Side-chain changes in a minibinder against a Cytophagales endo-arabinanase C-terminal domain-containing protein

The target is an extracellular endo-alpha-(1->5)-L-arabinanase C-terminal domain-containing protein from Cytophagales.

Target sequence: MKTILLFCSLIFGLIFTTKAQTSIDITGTWIVQVETDMGSGTPTFVLKQEGEKITGTYTGTFGTSEVTGTLKGEVLHLEISIDGNTLRYDGTASATELKGKVDLAGMATGTFVGKKK

Starting binder sequence: SARIAFANLQFDFRLKLLILKQKYKNDADALRREYEKLDRLSRRIFDELQRSVEDRALAREFERGFRELERELDRKNEEAAREIERRQRQ

The two are predicted to dock like this:
């Protein structure tokens, strides 16, 4: 009886330690405040996460564009393709916040802070 | 809010200016035509937005922001025109 309990305790301890890490999940709709040297705005991103892969959409005045990217741990990289130009968002993510720097096709730069809707 | 919607509209137009410049960096005539199309569209959209705003002080604020965008469009159009003239002299 006591020996069996000791073995079960060790096995459960190992199982718990090997399952400790779950990825942050940023699937959802995000209100992203962007501030750049060309101006400020609050675009909306609809994101879907599958493992480290991020897909989604950005919808603005001129229509909807594809969002792609990665989330590796808390390190976030997003790209938006608009008419063959790439907007790059690089920063960090948590369950409730995205933040970092944005590069608008090499022609403007700034920061972003996003909150989940 | 109307203020957030207006800010997003201005941001999208300025972003479009950047994208057009990059897309047509080797075709100043096409770039100028696209700037002219964008200018006409911006005037229509801002006229509609300005009329829908009941707060007259807010409407004047929006008009000032739109005029700044118009000046930027005019500068971009002039840059494209100078590029055309430079190439014609070569």
């Amino acid at each position: 009886m006591k020996t069996i309990l000791l073995f079960c305790s060790l096995i459960f301890g190992l199982i718990f330690t090997t399952k400790a890490q779950t990825s942050i999940d940023i699937t959802g709709t995000w209100i992203v405040q962007v501030e750049t040297d060309m101006g400020s705005g609050t675009p909306t991103f609809v994101l879907k996460q599958e493992g480290e892969k991020i897909t989604g959409t950005y919808t603005g005045t001129f229509g909807t564009s594809e969002v792609t990217g990665t989330l590796k741990g808390e390190v976030l990289h997003l790209e938006i393709s608009i008419d063959g130009n790439t907007l790059r968002y690089d920063g960090t993510a948590s369950a409730t916040e995205l933040k970092g720097k944005v590069d608008l096709a090499g022609m403007a730069t700034g920061t972003f802070v996003g909150k989940k809707k | 809010s109307a203020r957030i919607a207006f800010a997003n509209l201005q941001f999208d137009f300025r972003l479009k200016l950047l994208i057009l410049k990059q897309k047509y960096k080797n075709d100043a005539d096409a770039l100028r035509r696209e700037y002219e199309k964008l200018d006409r569209l911006s005037r229509r959209i801002f006229d509609e937005l300005q009329r829908s705003v009941e707060d007259r002080a807010l409407a004047r604020e929006f008009e000032r922001g739109f005029r700044e965008l118009e000046r930027e469009l005019d500068r971009k159009n002039e840059e494209a025109a100078r590029e055309i003239e430079r190439r014609q002299r070569q």

All structures and effects on binding described here are computed estimates that have not been tested by experiment.

The first design combines Asp12→Leu, Leu15→Trp and Lys16→Trp in binder helix 1 and is computed to be strongly negative for binding. In the starting binder, Asp12 hydrogen-bonds to target Tyr58 and Thr61, Leu15 rests against target Met38, Leu87 and Leu104, and Lys16 forms a salt bridge with target Asp83. The changes remove both charges and add bulk, but no reliable complex emerges to show which matters. The starting binder remains the current lead.

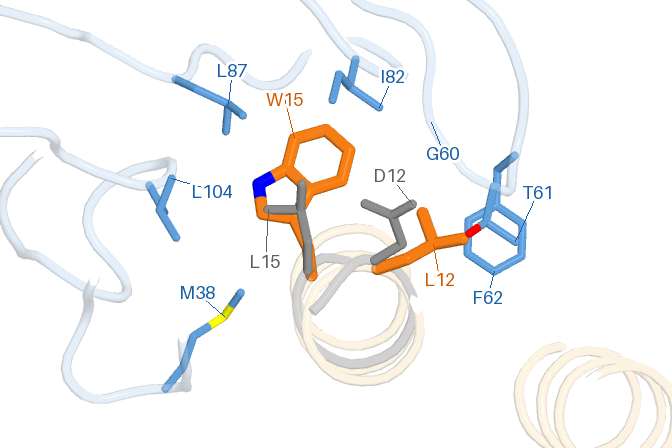
Leu15→Trp and Asp12→Leu are overlaid on the earlier pose, with old side chains gray, new ones orange and target residues, including Met38 and Thr61, blue. Throughout, dashed lines are the polar contacts of just the one model drawn; the text goes by what most predictions agree on, which may be fewer bonds.

In the Asp12→Asn, Leu15→Phe and Leu18→Lys variant, predicted recognition of the target is much poorer, with no dependable binding mode. Leu18 normally lies against target Met38, Leu104 and Met107, a nonpolar patch that probably disfavors lysine, although either other change could also be responsible.

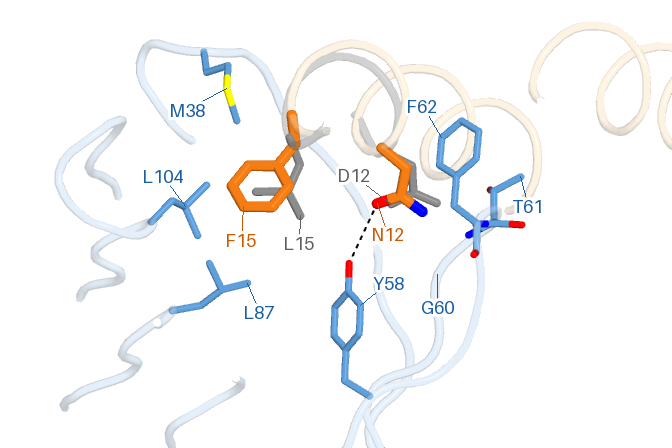
Leu15→Phe and Asp12→Asn appear with target Met38, Tyr58 and Thr61.

Binding after Asp12→Ile alone is predicted to deteriorate sharply, and the binder cannot be placed with confidence. Isoleucine cannot reproduce the aspartate's hydrogen bonds to target Tyr58 or to the side chain and backbone of target Thr61, suggesting that this polar site anchors the helix.

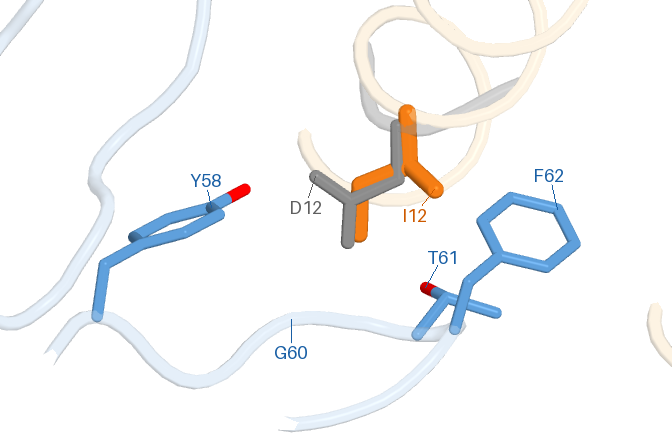
Asp12→Ile is overlaid on the earlier pose beside target Tyr58, Thr61 and Phe62.

For Ile19→Met, farther along helix 1, the modeled consequence for complex formation is negligible. Both nonpolar side chains touch target Ile82 and Asn85, and the current lead keeps isoleucine.

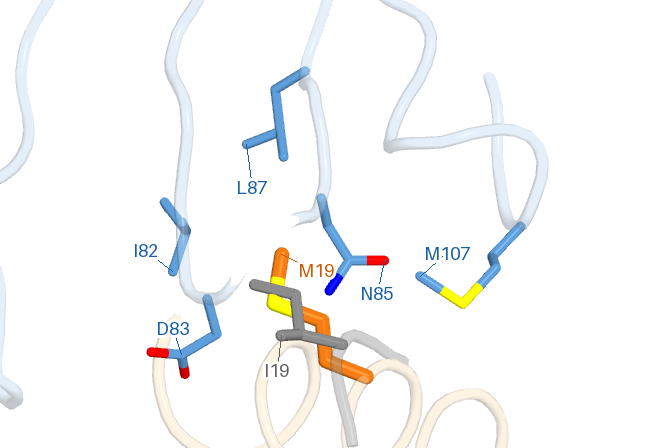
Ile19→Met is shown with target Ile82 and Asn85.

The binder is next altered by Gln22→Arg, and its predicted grip on the target tightens. Glutamine simply leans on target Asn85. Arginine, longer and richer in hydrogen-bond donors, bonds to that residue and to the backbone of target Ala105 while lying against target Met107. This added reach probably explains the gain, and the design becomes the current lead.

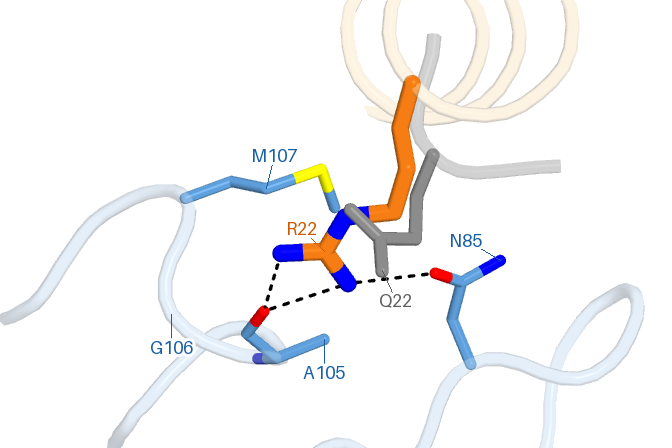
Gln22→Arg is shown with target Asn85, Ala105 and Met107.

Computed against this lead, the combination of Arg14→Val, Lys16→Tyr and Leu38→Val is strongly negative for binding and yields no trustworthy complex. Arg14 normally touches target Met38, and Leu38 on helix 2 touches target Phe62. Shorter valines may fail to reach them, and tyrosine cannot retain the salt bridge to target Asp83.

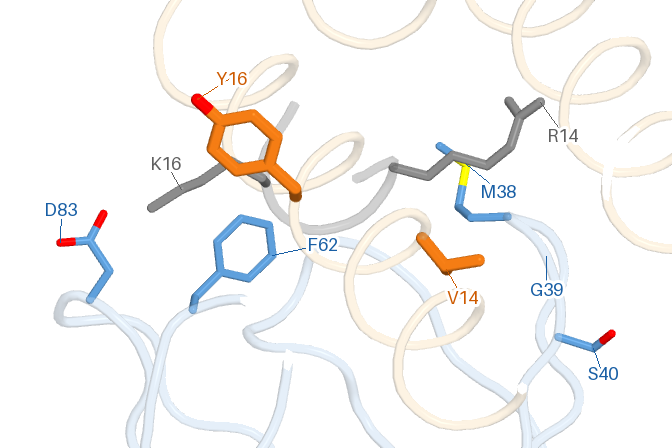
Lys16→Tyr and Arg14→Val appear with target Met38, Phe62 and Asp83.

In the Glu54→Pro variant, predicted recognition is essentially unchanged. Neither residue at this loop position makes lasting contact with the target, and the current lead stands.

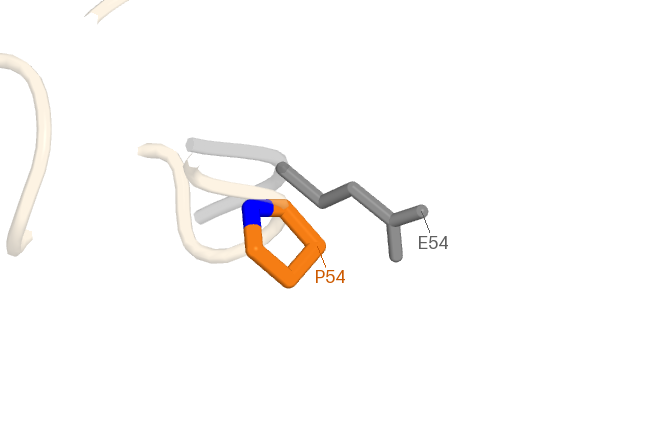
Glu54→Pro is shown with no target residue near enough to draw.

Binding after Asp39→His, in helix 2, is predicted to improve. Neither side chain steadily touches the target, so the effect appears indirect. Elsewhere, Asn8 gains a backbone hydrogen bond with target Thr61, Leu9 reaches target Phe62 and Ile45 meets target Thr61, while Lys16 leaves target Phe62. The helices may settle slightly differently, though the contacts do not show why. The change joins Arg22 in the current lead.

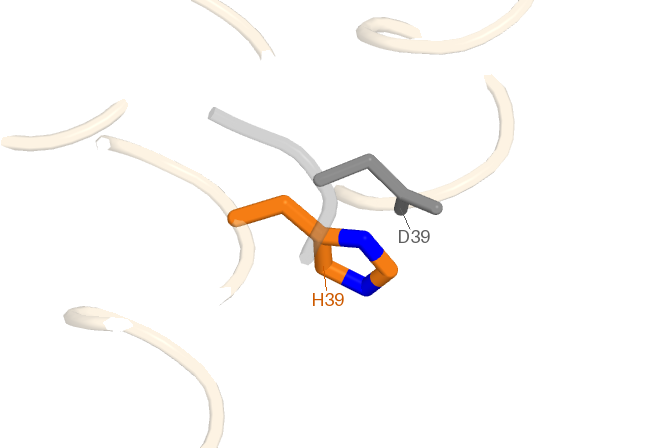
Asp39→His is shown with no target residue in drawing range.

For Asp12→Tyr, Arg22→Ser and Leu38→Ile together, the expected consequence for complex formation is a large loss, with no well-defined placement. Tyrosine puts a bulky ring at the site facing target Thr61, and serine is probably too short to span target Asn85 and Ala105. Any effect of isoleucine near target Phe62 cannot be separated from these.

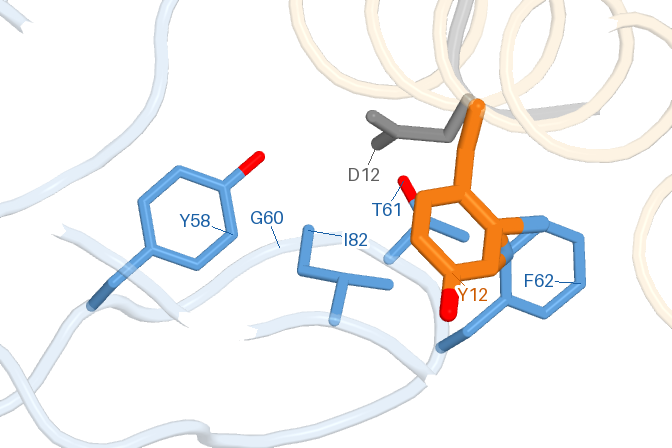
Asp12→Tyr appears with target Tyr58, Thr61 and Phe62.

The binder is altered by Phe11→Arg, Leu15→Phe and Leu18→Asn, and its modeled grip loosens greatly. Phe11 normally covers target residues Met38 to Gly41 and Leu104, where the glycines likely leave room for a flat ring. The variant binds in a different orientation, with Arg11 only grazing the target. Phe15 now lies over target Met38, Gly39 and Ser40, and Asn18 hydrogen-bonds to the target Met38 backbone, but these contacts apparently do not compensate.

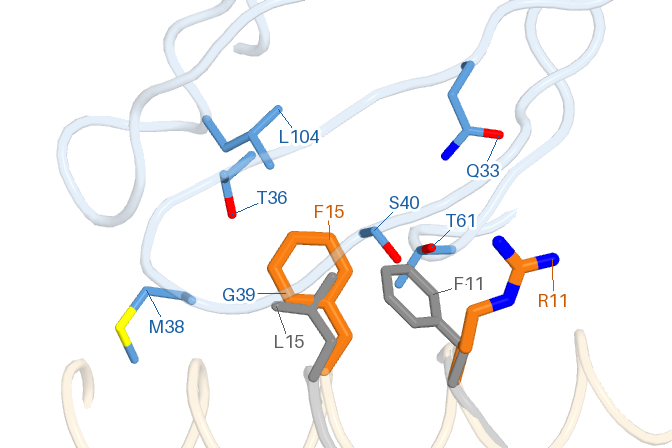
Leu15→Phe and Phe11→Arg appear near target Met38 and Ser40, with the old binder overlaid on the new pose.

Compared with the current lead, a design carrying Ala7→Ser, Leu15→Gln and Lys16→Arg is computed to be flat for binding and is not kept. Ser7 hydrogen-bonds to the target Ser40 backbone, Gln15 retains leucine's packing and bonds to target Tyr58, and Arg16 preserves the salt bridge. Target Asn85 trades its bond with Arg22 for a backbone bond with binder Ile19. The new hydrogen bonds may only repay the cost of removing polar groups from water.

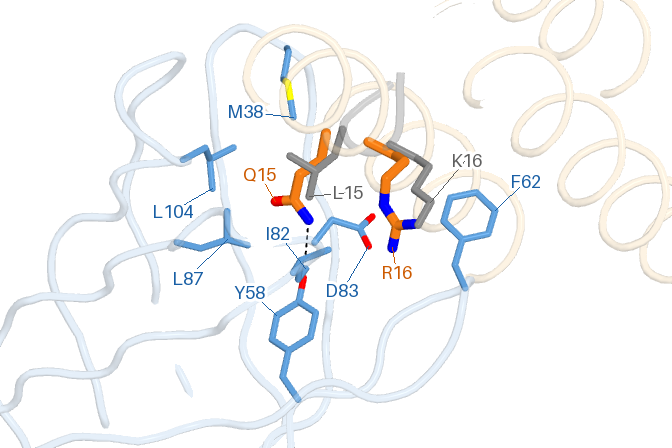
Leu15→Gln and Lys16→Arg appear with target Tyr58, Asp83 and Leu104.

In the Asp12→Tyr, Phe13→Val and Leu41→Trp variant, predicted recognition is poorer. Tyr12 and Trp41 both touch target Phe62, but Val13 and the unchanged Leu38 no longer do, and the hydrogen bonds from binder positions 8 and 12 to target Thr61 disappear. Aromatic packing seems an inadequate substitute for them.

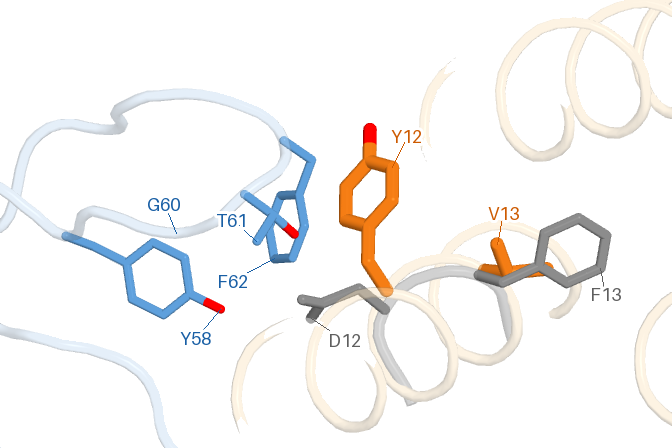
Asp12→Tyr and Phe13→Val are shown with target Thr61 and Phe62.

Binding after Arg22→Phe is expected to remain comparable. The ring gives up arginine's hydrogen bonds but lies against target Asn85 and Met107, so packing may replace polar contacts at this position. The current lead retains arginine.

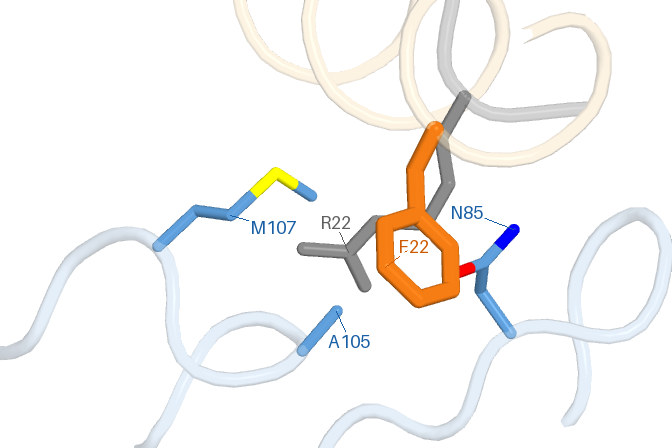
Arg22→Phe appears with target Asn85, Ala105 and Met107.

Lys23→Tyr, in helix 1, makes no appreciable difference to modeled complex formation and is not adopted. A salt bridge with target Asp83 is lost, perhaps offset by the ring's contact with target Asp83 and Gly84.

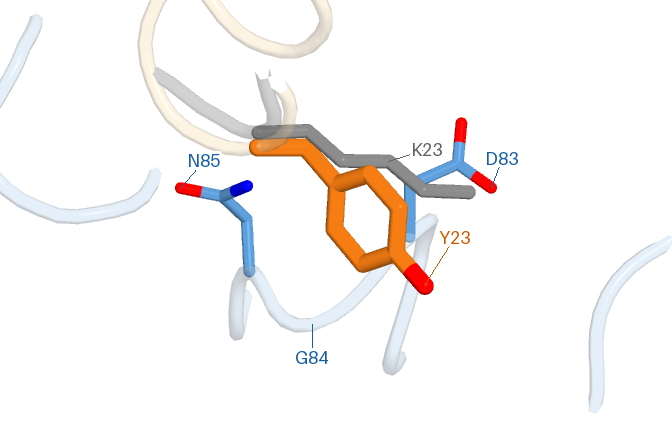
Lys23→Tyr is shown with target Asp83 and Gly84.

The binder is altered by Asp12→Asn alone, and its predicted grip loosens greatly. Asparagine still touches target Thr61 and Phe62 and hydrogen-bonds to the threonine side chain, but the bond to its backbone is gone. Since the two residues are nearly the same size, the site appears to need the charged carboxylate, in which both oxygens accept hydrogen bonds.

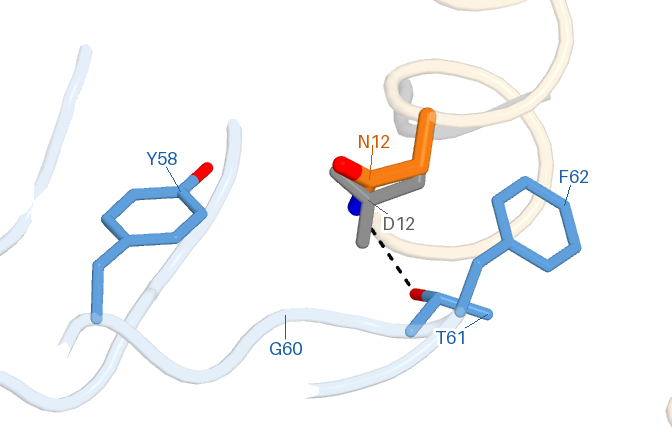
Asp12→Asn appears with target Tyr58, Thr61 and Phe62.

Computed against the current lead, Leu9→Pro, Phe11→Leu and Arg22→Lys are together strongly negative for binding. Position 9 loses target Phe62, position 11 loses target Gly41, and Lys22 keeps only the bond to target Asn85. Asn8 also loses its bonds with target Thr42 and Thr61, despite new bonds elsewhere to the backbones of target Met38 and Ser40. Proline may distort helix 1, but its contribution is not isolated.

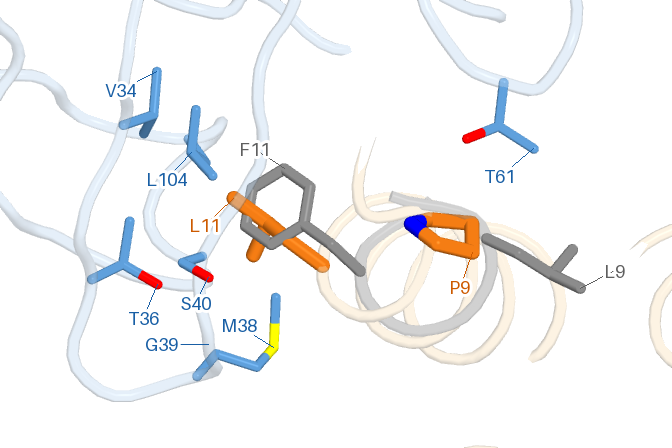
Phe11→Leu and Leu9→Pro are shown with target Met38, Ser40 and Thr61.

In the Ile4→Tyr, Asn8→Lys and Ile19→His variant, predicted recognition is much poorer, and the binding mode is uncertain. Ile4 normally just brushes target Thr42, whereas Asn8 bonds to its backbone, a short contact that lysine probably cannot match. Histidine may also suit target Ile82 less well than isoleucine or methionine does.

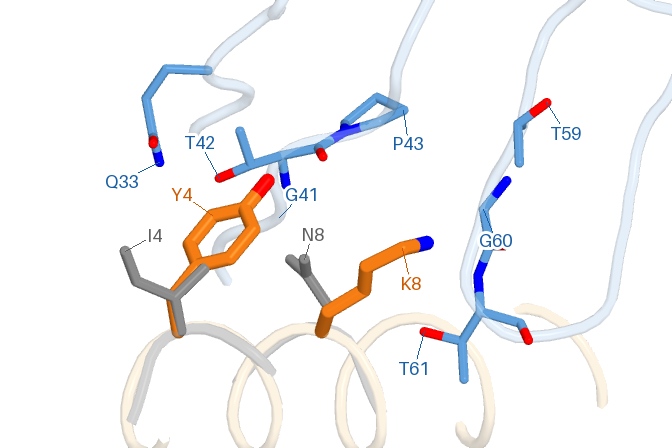
Asn8→Lys and Ile4→Tyr are overlaid on the earlier pose near target Thr42 and Thr61.

Binding after Ser42→Phe, in helix 2, is predicted to deteriorate. Serine scarcely reaches target Phe62, while the new ring presses against target Thr61 and Phe62, and the latter exchanges contact with binder Leu9 for Lys16. Crowding is possible, but the contacts alone do not explain the loss.

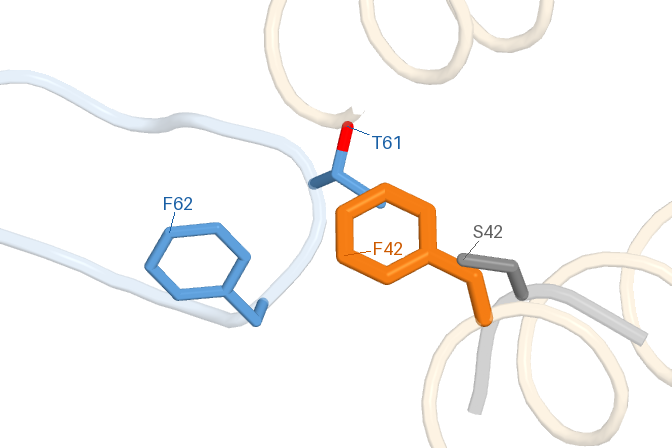
Ser42→Phe appears with target Thr61 and Phe62.

For Ala7→Gln, Glu54→Pro and Asn77→Val together, the modeled consequence for complex formation is a gain, and all three are kept. Gln7 rests on target Ser40, which alanine hardly reaches, and target Phe62 again contacts binder Lys16 in place of Leu9. Pro54 and the helix 3 residue Val77 make no persistent target contact and may act through the fold. Pro54 was neutral alone in an earlier lead, and no single change can be credited.

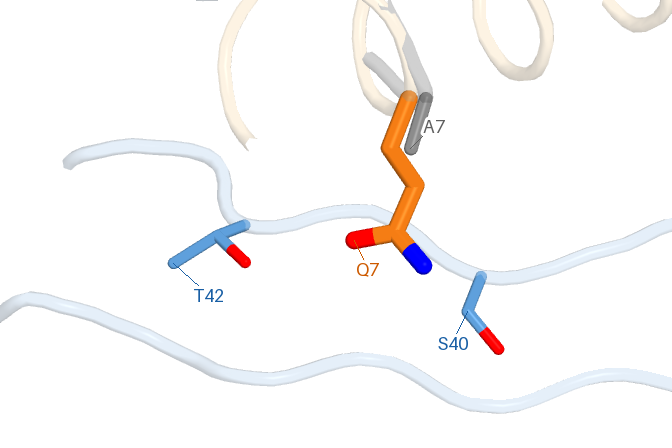
Ala7→Gln is shown with target Ser40 and Thr42.

This design is the best overall. It carries Ala7→Gln, Gln22→Arg, Asp39→His, Glu54→Pro and Asn77→Val, has a confidently modeled interface, and is predicted to bind far better than the starting binder.

Final binder sequence: SARIAFQNLQFDFRLKLLILKRKYKNDADALRREYEKLHRLSRRIFDELQRSVPDRALAREFERGFRELERELDRKVEEAAREIERRQRQ

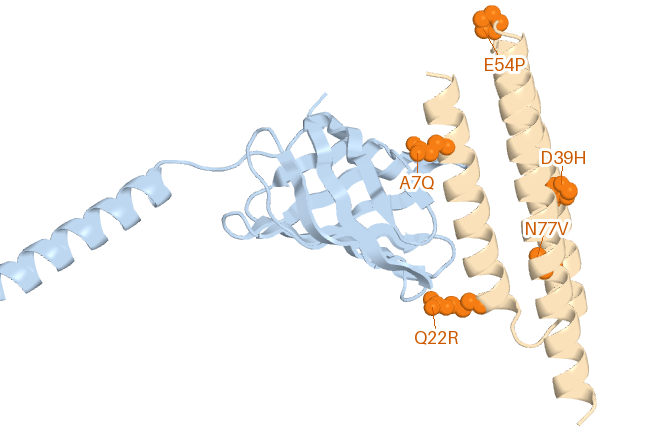
The final complex shows the target in pale blue, the binder in pale orange and side chains that differ from the start as orange spheres.

The predictions favor a binder whose first helix presents aspartate at position 12 to target Thr61, since every design replacing it fares worse. Binder Asn8 adds hydrogen bonds with target Thr42 and Thr61, while the aliphatic Leu9, Leu38, Leu41 and Ile45 surround target Thr61 and Phe62. The aromatic Phe11 covers the target's glycine-rich strand, and Leu15 and Leu18 meet its nonpolar patch around Met38, although these three were changed only in combinations and glutamine appears tolerated at 15.

The models further favor a positive charge at binder position 16 facing target Asp83, isoleucine or methionine at 19, and a large side chain, arginine or phenylalanine, at 22 to span target Asn85 and Met107. His39 and the combination of Gln7, Pro54 and Val77 are also preferred. The predictions argue against a bulky ring at binder position 42 and, less directly, against proline in helix 1 or charged side chains at positions 8, 11 and 18.